Target, an acylphosphatase from an unclassified Helicobacter (possibly one domain of it): MTYHILATGKVQGVGFRNMTERLAKLLNLKGTVQNLENGQVEIYINADEKDLESLKASLFEGNSKSRLDKLDCKVIDDIDFEDFVVLR

Starting design, a 91-residue minibinder: MERFNPPLDDEKLTGSREEAEALFDGLDEFIDQIPEDSEENKEIYEDAQLLRRLARHAFKRGDYDPSTIEKFSDKFDEIIEAAYEELQRQQ

The predicted pose of the binder on its target:
């Protein structure tokens, strides 16, 4: 499945995209992560439900600098990603 | 750091709680042995910590499927190999 995820909180400028990329690669997941102008982080990811739940739980645990308040997740039409990429 | 032996044999996985606990215990032991004295070792440490976190969340869900354990064990093996290659490079 392909998921669209919006992360809300203290998530920009705090290593959150790097952490997301490393977690995705450790789970063998493909997709993208990008900062949005509104302060959110946007994630597209190819995952099953159990890998998505592992990713979400790990993102909420966060790092020493981030604070994740909310993840809005929805299933979207499939996009086949070949790699995990941090976008500008 | 000496070469760390992986705690599990992927070809013999049965999908048990004991296997998941062995993986987690192996990650803790490995993390305790990593020197943080180079940029490569720092990255190995961080990946091992994140892998430990992912395994912990799966274990809390009760996910002991052989495929789940195999995925984490394969990644742990990759991290161990990276640490061994860094050790050899330092010699």
């Amino acid at each position: 499945m392909t998921y669209h995820i919006l992360a809300t909180g203290k998530v920009q400028g705090v290593g959150f995209r790097n952490m997301t990329e490393r977690l995705a690669k450790l789970l063998n997941l493909k997709g993208t992560v990008q900062n949005l102008e509104n302060g959110q982080v946007e994630i597209y990811i190819n995952a099953d439900e159990k890998d998505l739940e592992s990713l979400k739980a790990s993102l909420f645990e966060g790092n020493s600098k981030s604070r994740l308040d909310k993840l809005d997740c929805k299933v979207i039409d499939d996009i086949d990603f070949e790699d995990f990429v941090v976008l500008r | 750091m000496e070469r760390f032996n992986p705690p599990l044999d992927d070809e013999k996985l049965t999908g048990s709680r004991e296997e998941a606990e062995a993986l987690f215990d192996g990650l803790d032991e490995f993390i305790d042995q990593i020197p943080e004295d180079s940029e490569e070792n720092k990255e190995i440490y961080e990946d091992a910590q994140l892998l430990r976190r992912l395994a912990r969340h799966a274990f809390k869900r009760g996910d002991y499927d052989p495929s789940t354990i195999e995925k984490f064990s394969d990644k742990f093996d990759e991290i161990i190999e990276a640490a061994y290659e860094e050790l050899q490079r330092q010699q």

The site on the target is mostly helical. It includes Met19, Leu23, Leu26 and Leu27, along with Arg22, Lys25, Asn28 and a stretch from Lys50 to Gly62. The binder meets it mainly with helices 3 and 4. All structures and effects described here come from prediction, not measurement. Each trial mutates the template, the best design so far, and is compared with it.

Q: Binder Phe72, on helix 4, only grazes target Leu27. What does Phe72Met do?

A: Predicted binding is essentially unchanged, so the starting design remains the template. Methionine makes no lasting target contact, which suggests that the ring's light touch matters little.

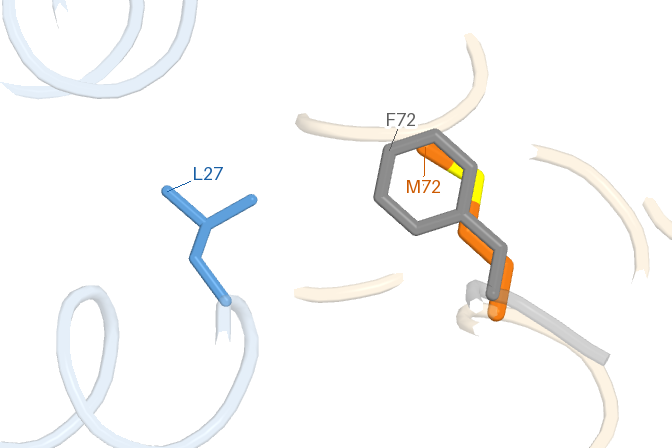
Phe72Met beside target Leu27, with the old side chain in gray, the new one in orange and target residues in blue. These views use one predicted model apiece and draw its polar contacts as dashes; the text goes by what most predictions agree on, which may be fewer bonds.

Q: Binder Leu54, on helix 3, packs against target Leu23, Leu26, Leu27 and Ser54. How does Leu54Gln fare?

A: Predicted binding is greatly reduced, and the complex can no longer be modelled reliably. A polar amide is probably a poor partner for this cluster of leucines.

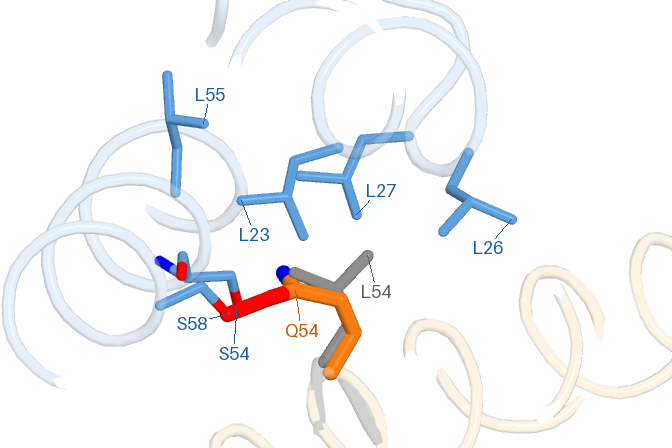
Leu54Gln with target Leu23, Leu26, Leu27 and Ser54.

Q: Besides Leu54 in that cluster, the binder has Glu43 making a backbone hydrogen bond with target Arg22, and Lys75 touching target Lys25, Leu26 and Asn28. What about Glu43Val + Leu54Phe + Lys75Glu?

A: The combination greatly reduces predicted binding and leaves the binder's placement uncertain. The ring may crowd the leucines, or the changes in charge may hurt, but the causes cannot be separated.

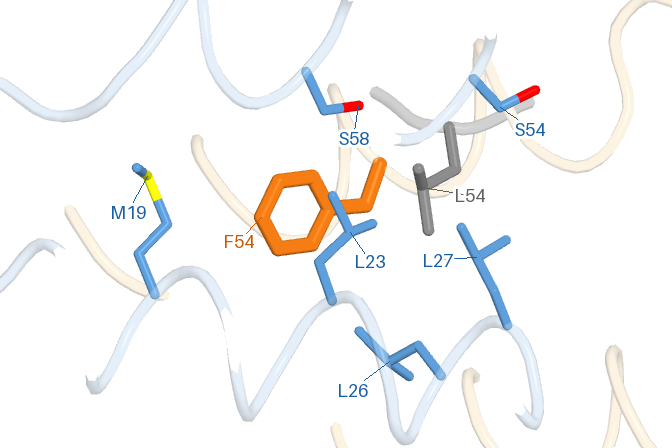
Leu54Phe with target Leu23, Leu26, Leu27 and Ser54.

Q: Binder Lys71, on helix 4, rests on target Leu27, hydrogen-bonds to its backbone and forms a salt bridge with target Asp51. What follows from Lys71Arg?

A: There is no clear change in predicted binding. Arginine, also long and positive, reproduces those contacts. Binder Leu51 now packs against target Leu26, without evident benefit.

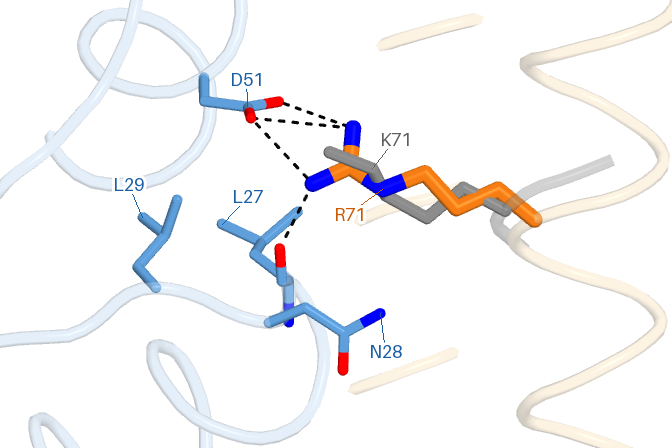
Lys71Arg with target Leu27, Asn28 and Asp51.

Q: Binder Thr68, on helix 4, hydrogen-bonds to target Lys50. What is the effect of Thr68Trp?

A: Predicted binding stays about level. Tryptophan trades the hydrogen bond for packing against target Lys50, Asp51 and Ser54. This polar patch seems to have room for a ring but offers it little reward.

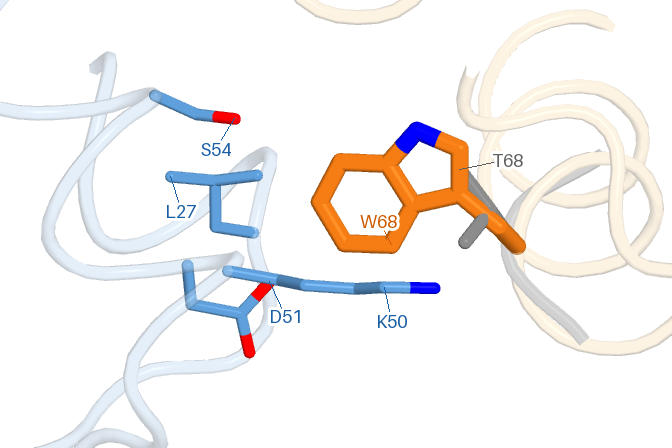
Thr68Trp with target Lys50, Asp51 and Ser54.

Q: Binder Ala58, on helix 3, has no persistent contact with the target. What happens with Ala58Ser?

A: It leaves predicted binding about the same. Serine only brushes target Ser54, probably too lightly to matter.

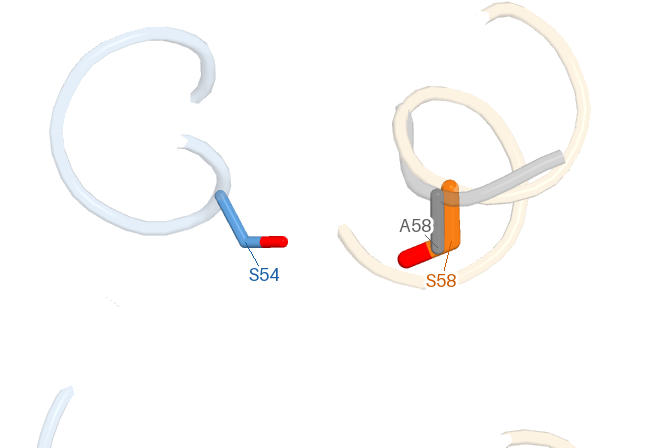
Ala58Ser beside target Ser54.

Q: Binder Lys75, on helix 4, lies against target Leu26 and hydrogen-bonds to target Asn28 and the backbone of Lys25. How does Lys75Trp do?

A: Predicted binding is sharply reduced, with no dependable model of the complex. Lysine's slim stem and positive tip plausibly suit the exposed backbone oxygens where the target helix ends. Tryptophan lacks that combination, as does the glutamate tried earlier.

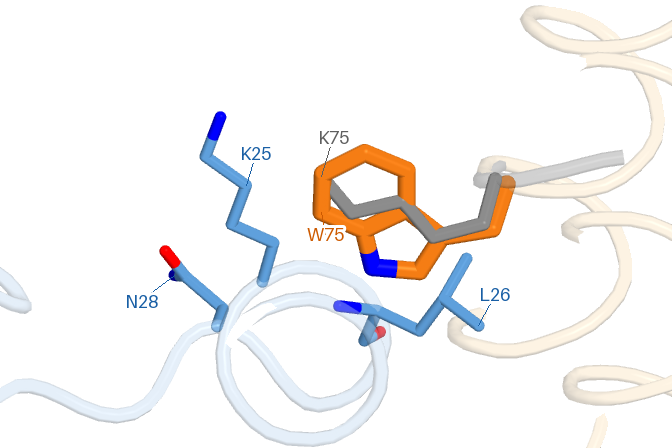
Lys75Trp with target Lys25, Leu26 and Asn28.

Q: Binder Asp63, in a loop, forms a salt bridge with target Lys50. What comes of Asp63Asn?

A: Predicted binding is effectively unchanged. The neutral asparagine loses the salt bridge, and binder Arg61 loses its hydrogen bond to target Ser54. Both appear dispensable, perhaps because water competes for such contacts.

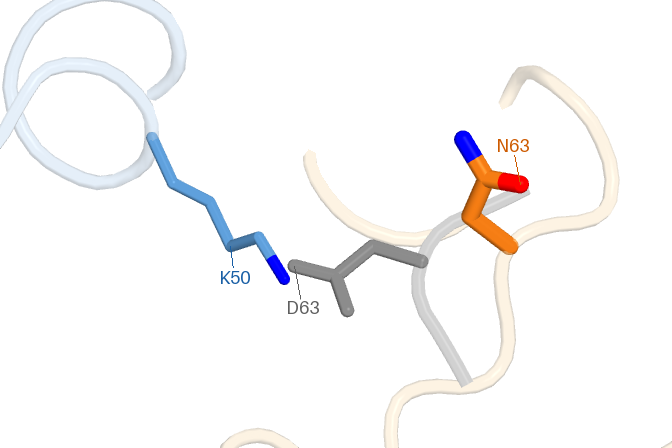
Asp63Asn beside target Lys50.

Q: Binder Arg56 pairs with target Glu61, binder Thr68 with target Lys50, and binder Lys71 with target Leu27 and Asp51. What does Arg56Lys + Thr68Val + Lys71Met do?

A: Together they reduce predicted binding. In the binder, Lys56 keeps the salt bridge, Val68 loses contact and Met71 only skims target Leu26. The lost polar contacts may add up, but no single mutation can be blamed.

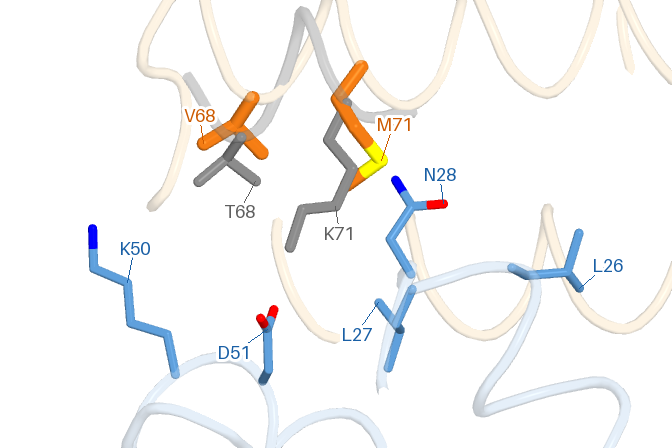
Lys71Met and Thr68Val with target Leu26, Leu27, Lys50 and Asp51.

Q: Binder Arg53, on helix 3, packs against target Ser58 and Glu61, forms a salt bridge with Glu61 and hydrogen-bonds to the backbone of Ser58 and Gly62. How does Arg53His compare?

A: Predicted binding is reduced. Histidine keeps only the packing against target Glu61. Shorter and mostly neutral, it probably cannot serve both the acid and the backbone oxygens.

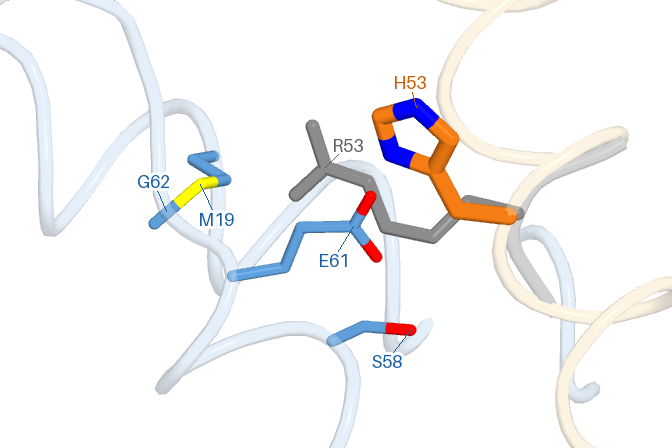
Arg53His with target Ser58, Glu61 and Gly62.

Q: Binder Leu50, on helix 3, sits against target Arg22 and Leu23. What is the result of Leu50Trp?

A: The mutation reduces predicted binding. Tryptophan keeps those contacts and adds target Met19, but binder Lys75 loses its hydrogen bond to the backbone of target Lys25. The larger ring may shift how the binder sits.

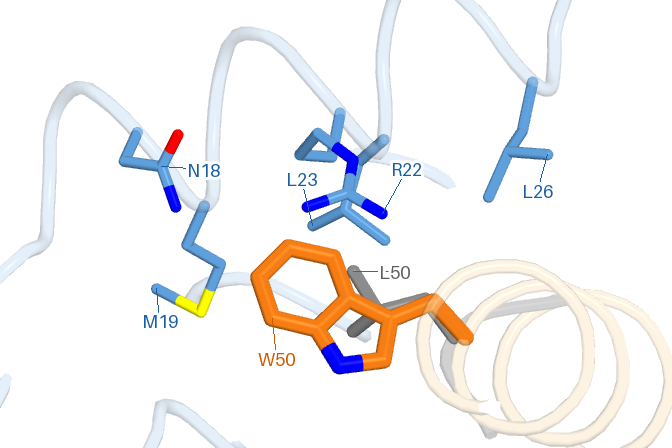
Leu50Trp with target Met19, Arg22 and Leu23.

Q: Binder His57, on helix 3, packs against target Ala57 and Ser58 and hydrogen-bonds to Glu61. With binder Arg53 at target Ser58, Glu61 and Gly62, and binder Lys71 at target Leu27 and Asp51, what does Arg53Leu + His57Phe + Lys71Met do?

A: Predicted binding is reduced. Binder Leu53 and Phe57 keep the packing, Met71 touches the target only lightly, and the polar bonds at these positions vanish. Losing the arginine is a plausible cause, though this trial does not isolate it.

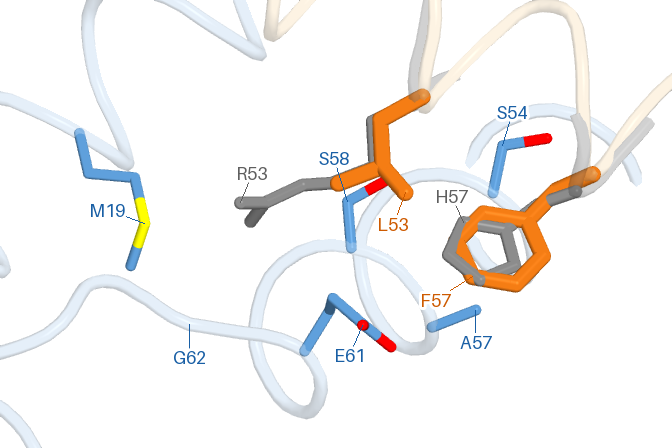
Arg53Leu and His57Phe with target Ala57, Ser58, Glu61 and Gly62.

Q: Binder Asp47, on helix 3, forms a salt bridge with target Arg22, as binder Arg53 and Arg56 do with target Glu61. How does Asp47Phe + Arg53Lys + Arg56His fare?

A: Predicted binding holds roughly steady. Binder Phe47 packs against target Arg22, Lys25 and Leu26, Lys53 merely rests on target Glu61, and His56 loses contact. Binder Glu43 takes over from Glu46 in pairing with target Arg22. The new packing may offset the lost polar bonds.

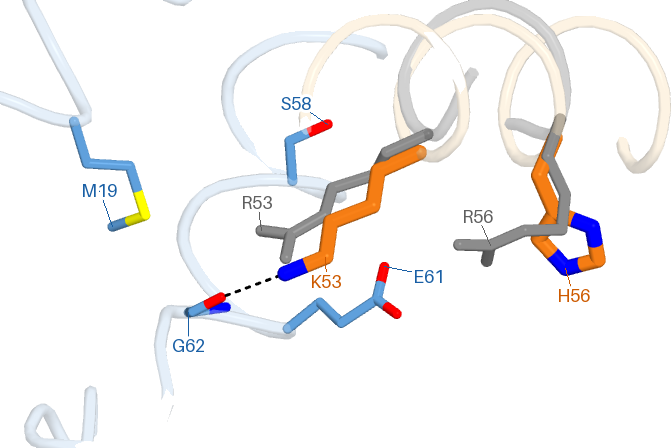
Arg53Lys and Arg56His with target Ser58, Glu61 and Gly62.

Q: Binder Arg53 bonds to target Ser58, Glu61 and Gly62. What does Arg53Lys do alone?

A: On its own, it reduces predicted binding. Lysine retains only the hydrogen bond to the backbone of target Gly62, so arginine's broad, forked tip seems to matter beyond its charge. The other mutations in the previous trial presumably compensate for this loss.

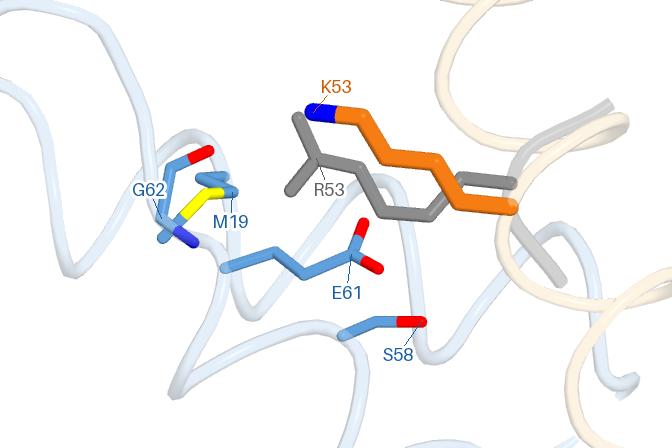
Arg53Lys with target Ser58, Glu61 and Gly62.

Q: Binder Phe72 makes only glancing contact with target Leu27. What happens with Phe72Asp?

A: Predicted binding is greatly reduced. Aspartate makes no lasting target contact, and other bonds disappear, including binder Asp63 to target Lys50 and binder Lys71 to the backbone of target Leu27. Since methionine is tolerated, this position probably needs a hydrophobic side chain to support the binder's own fold.

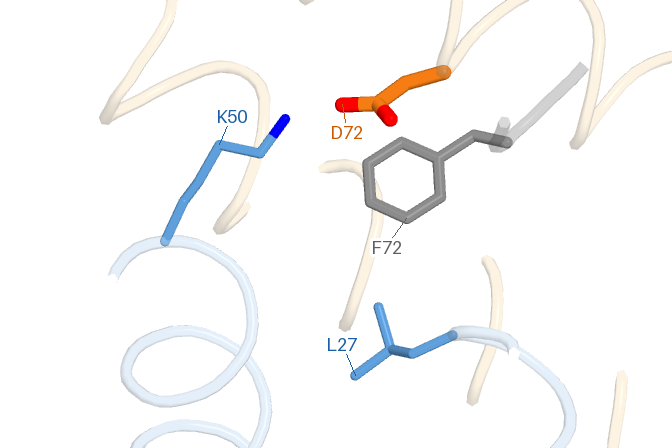
Phe72Asp with target Leu27 and Lys50.

Q: Binder His57 lies on target Ala57 and Ser58 and hydrogen-bonds to Glu61. What does His57Phe do by itself?

A: Predicted binding is improved, and this design becomes the template. Phenylalanine gives up the hydrogen bond but keeps the packing, and a nonpolar ring may cover these small residues better. Binder Leu51 also meets target Leu26, though it does so in trials without a gain too. The earlier loss with Arg53Leu + His57Phe + Lys71Met thus likely stems from the other mutations.

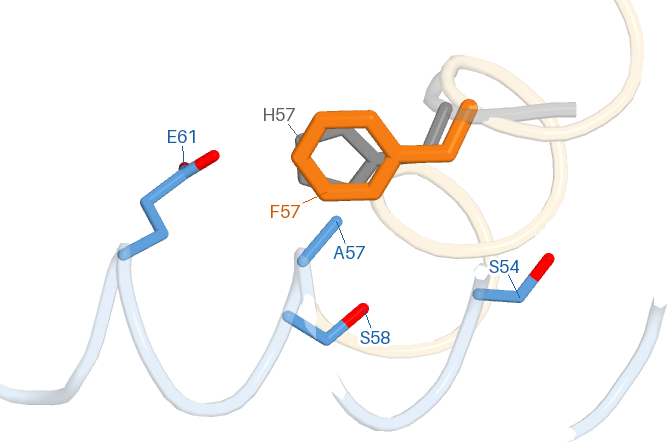
His57Phe with target Ser54, Ala57, Ser58 and Glu61.

Q: In the new template, binder Leu54 still packs against target Leu23, Leu26, Leu27 and Ser54. How does Leu54Val do?

A: Predicted binding is reduced. Valine reaches only target Leu27, so hydrophobicity alone seems insufficient without leucine's length.

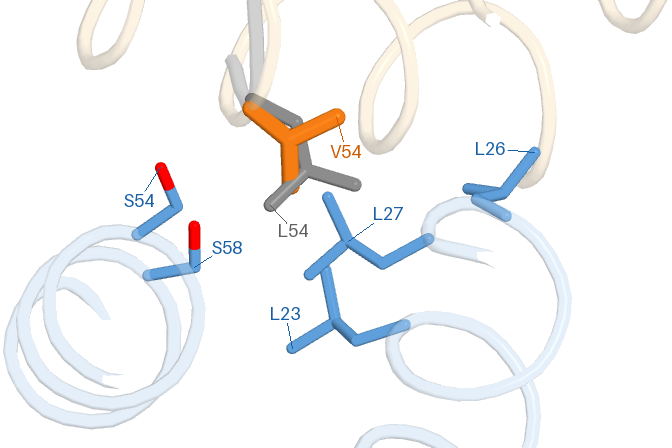
Leu54Val with target Leu23, Leu26, Leu27 and Ser54.

Q: Binder Thr68 now only brushes target Lys50. What follows from Thr68Asp?

A: Predicted binding is about unchanged. Binder Asp68 and Asp65 both form salt bridges with target Lys50. However, the new acid sits near the like charge of target Asp51, and binder Arg61 loses its hydrogen bonds to target Lys50 and Ser54. The gains and losses may cancel.

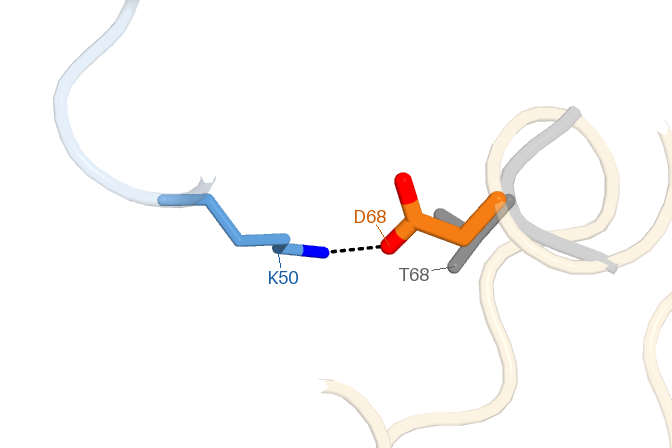
Thr68Asp beside target Lys50.

Q: Binder Asp9, on helix 1, and Ala55, on helix 3, have no regular target contact, while binder Lys71 packs against target Leu27 and pairs with Asp51. What does Asp9Arg + Ala55Met + Lys71Leu do?

A: The combination improves predicted binding and becomes the template. Binder Arg9 and Met55 make no lasting target contact, and Leu71 loses the salt bridge and only grazes target Leu26, Leu27 and Asn28. The contacts do not explain the gain, and no single mutation can be credited.

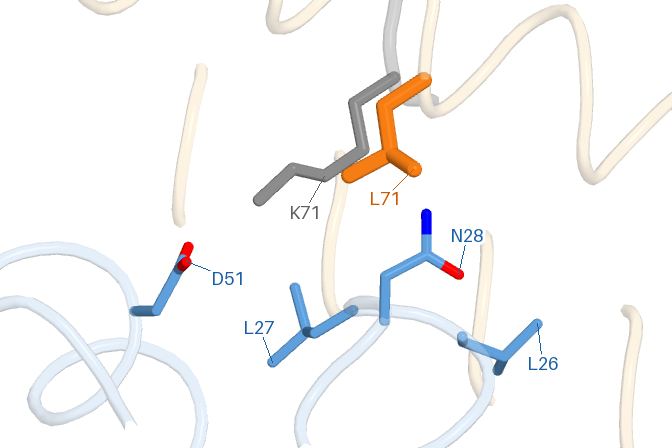
Lys71Leu with target Leu26, Leu27, Asn28 and Asp51.

The best design overall carries Asp9Arg + Ala55Met + His57Phe + Lys71Leu. Its interface is modelled with confidence, and its predicted binding is greatly improved over the start.

Final design: MERFNPPLRDEKLTGSREEAEALFDGLDEFIDQIPEDSEENKEIYEDAQLLRRLMRFAFKRGDYDPSTIELFSDKFDEIIEAAYEELQRQQ

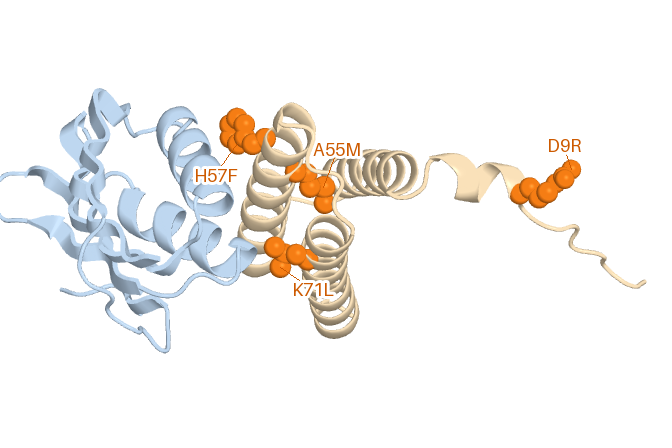
The final complex, with the target in pale blue, the binder in pale orange and side chains that differ from the start as orange spheres.

Against this target, the predictions favor a closely fitted hydrophobic center on binder helix 3. Binder Leu54 covers target Leu23, Leu26 and Leu27, and Leu50 lies beside it on target Met19, Arg22 and Leu23. Phenylalanine at binder position 57, over target Ala57 and Ser58, is the only mutation that improves predicted binding on its own.

Around that center, they favor arginine at binder position 53, for target Glu61 and the nearby backbone, and lysine at 75, for target Lys25, Leu26 and Asn28. Binder position 72 should stay hydrophobic. Acids at binder positions 43, 46 and 47 face target Arg22, although none is tested alone. Binder positions 58, 63 and 68 tolerate the single mutations tried, and 71 need not be charged, at least alongside Arg9 and Met55.

The changes to avoid in the binder are a polar or shorter side chain at 54, tryptophan at 50 or 75, an acid at 72, and replacing Arg53 without compensation.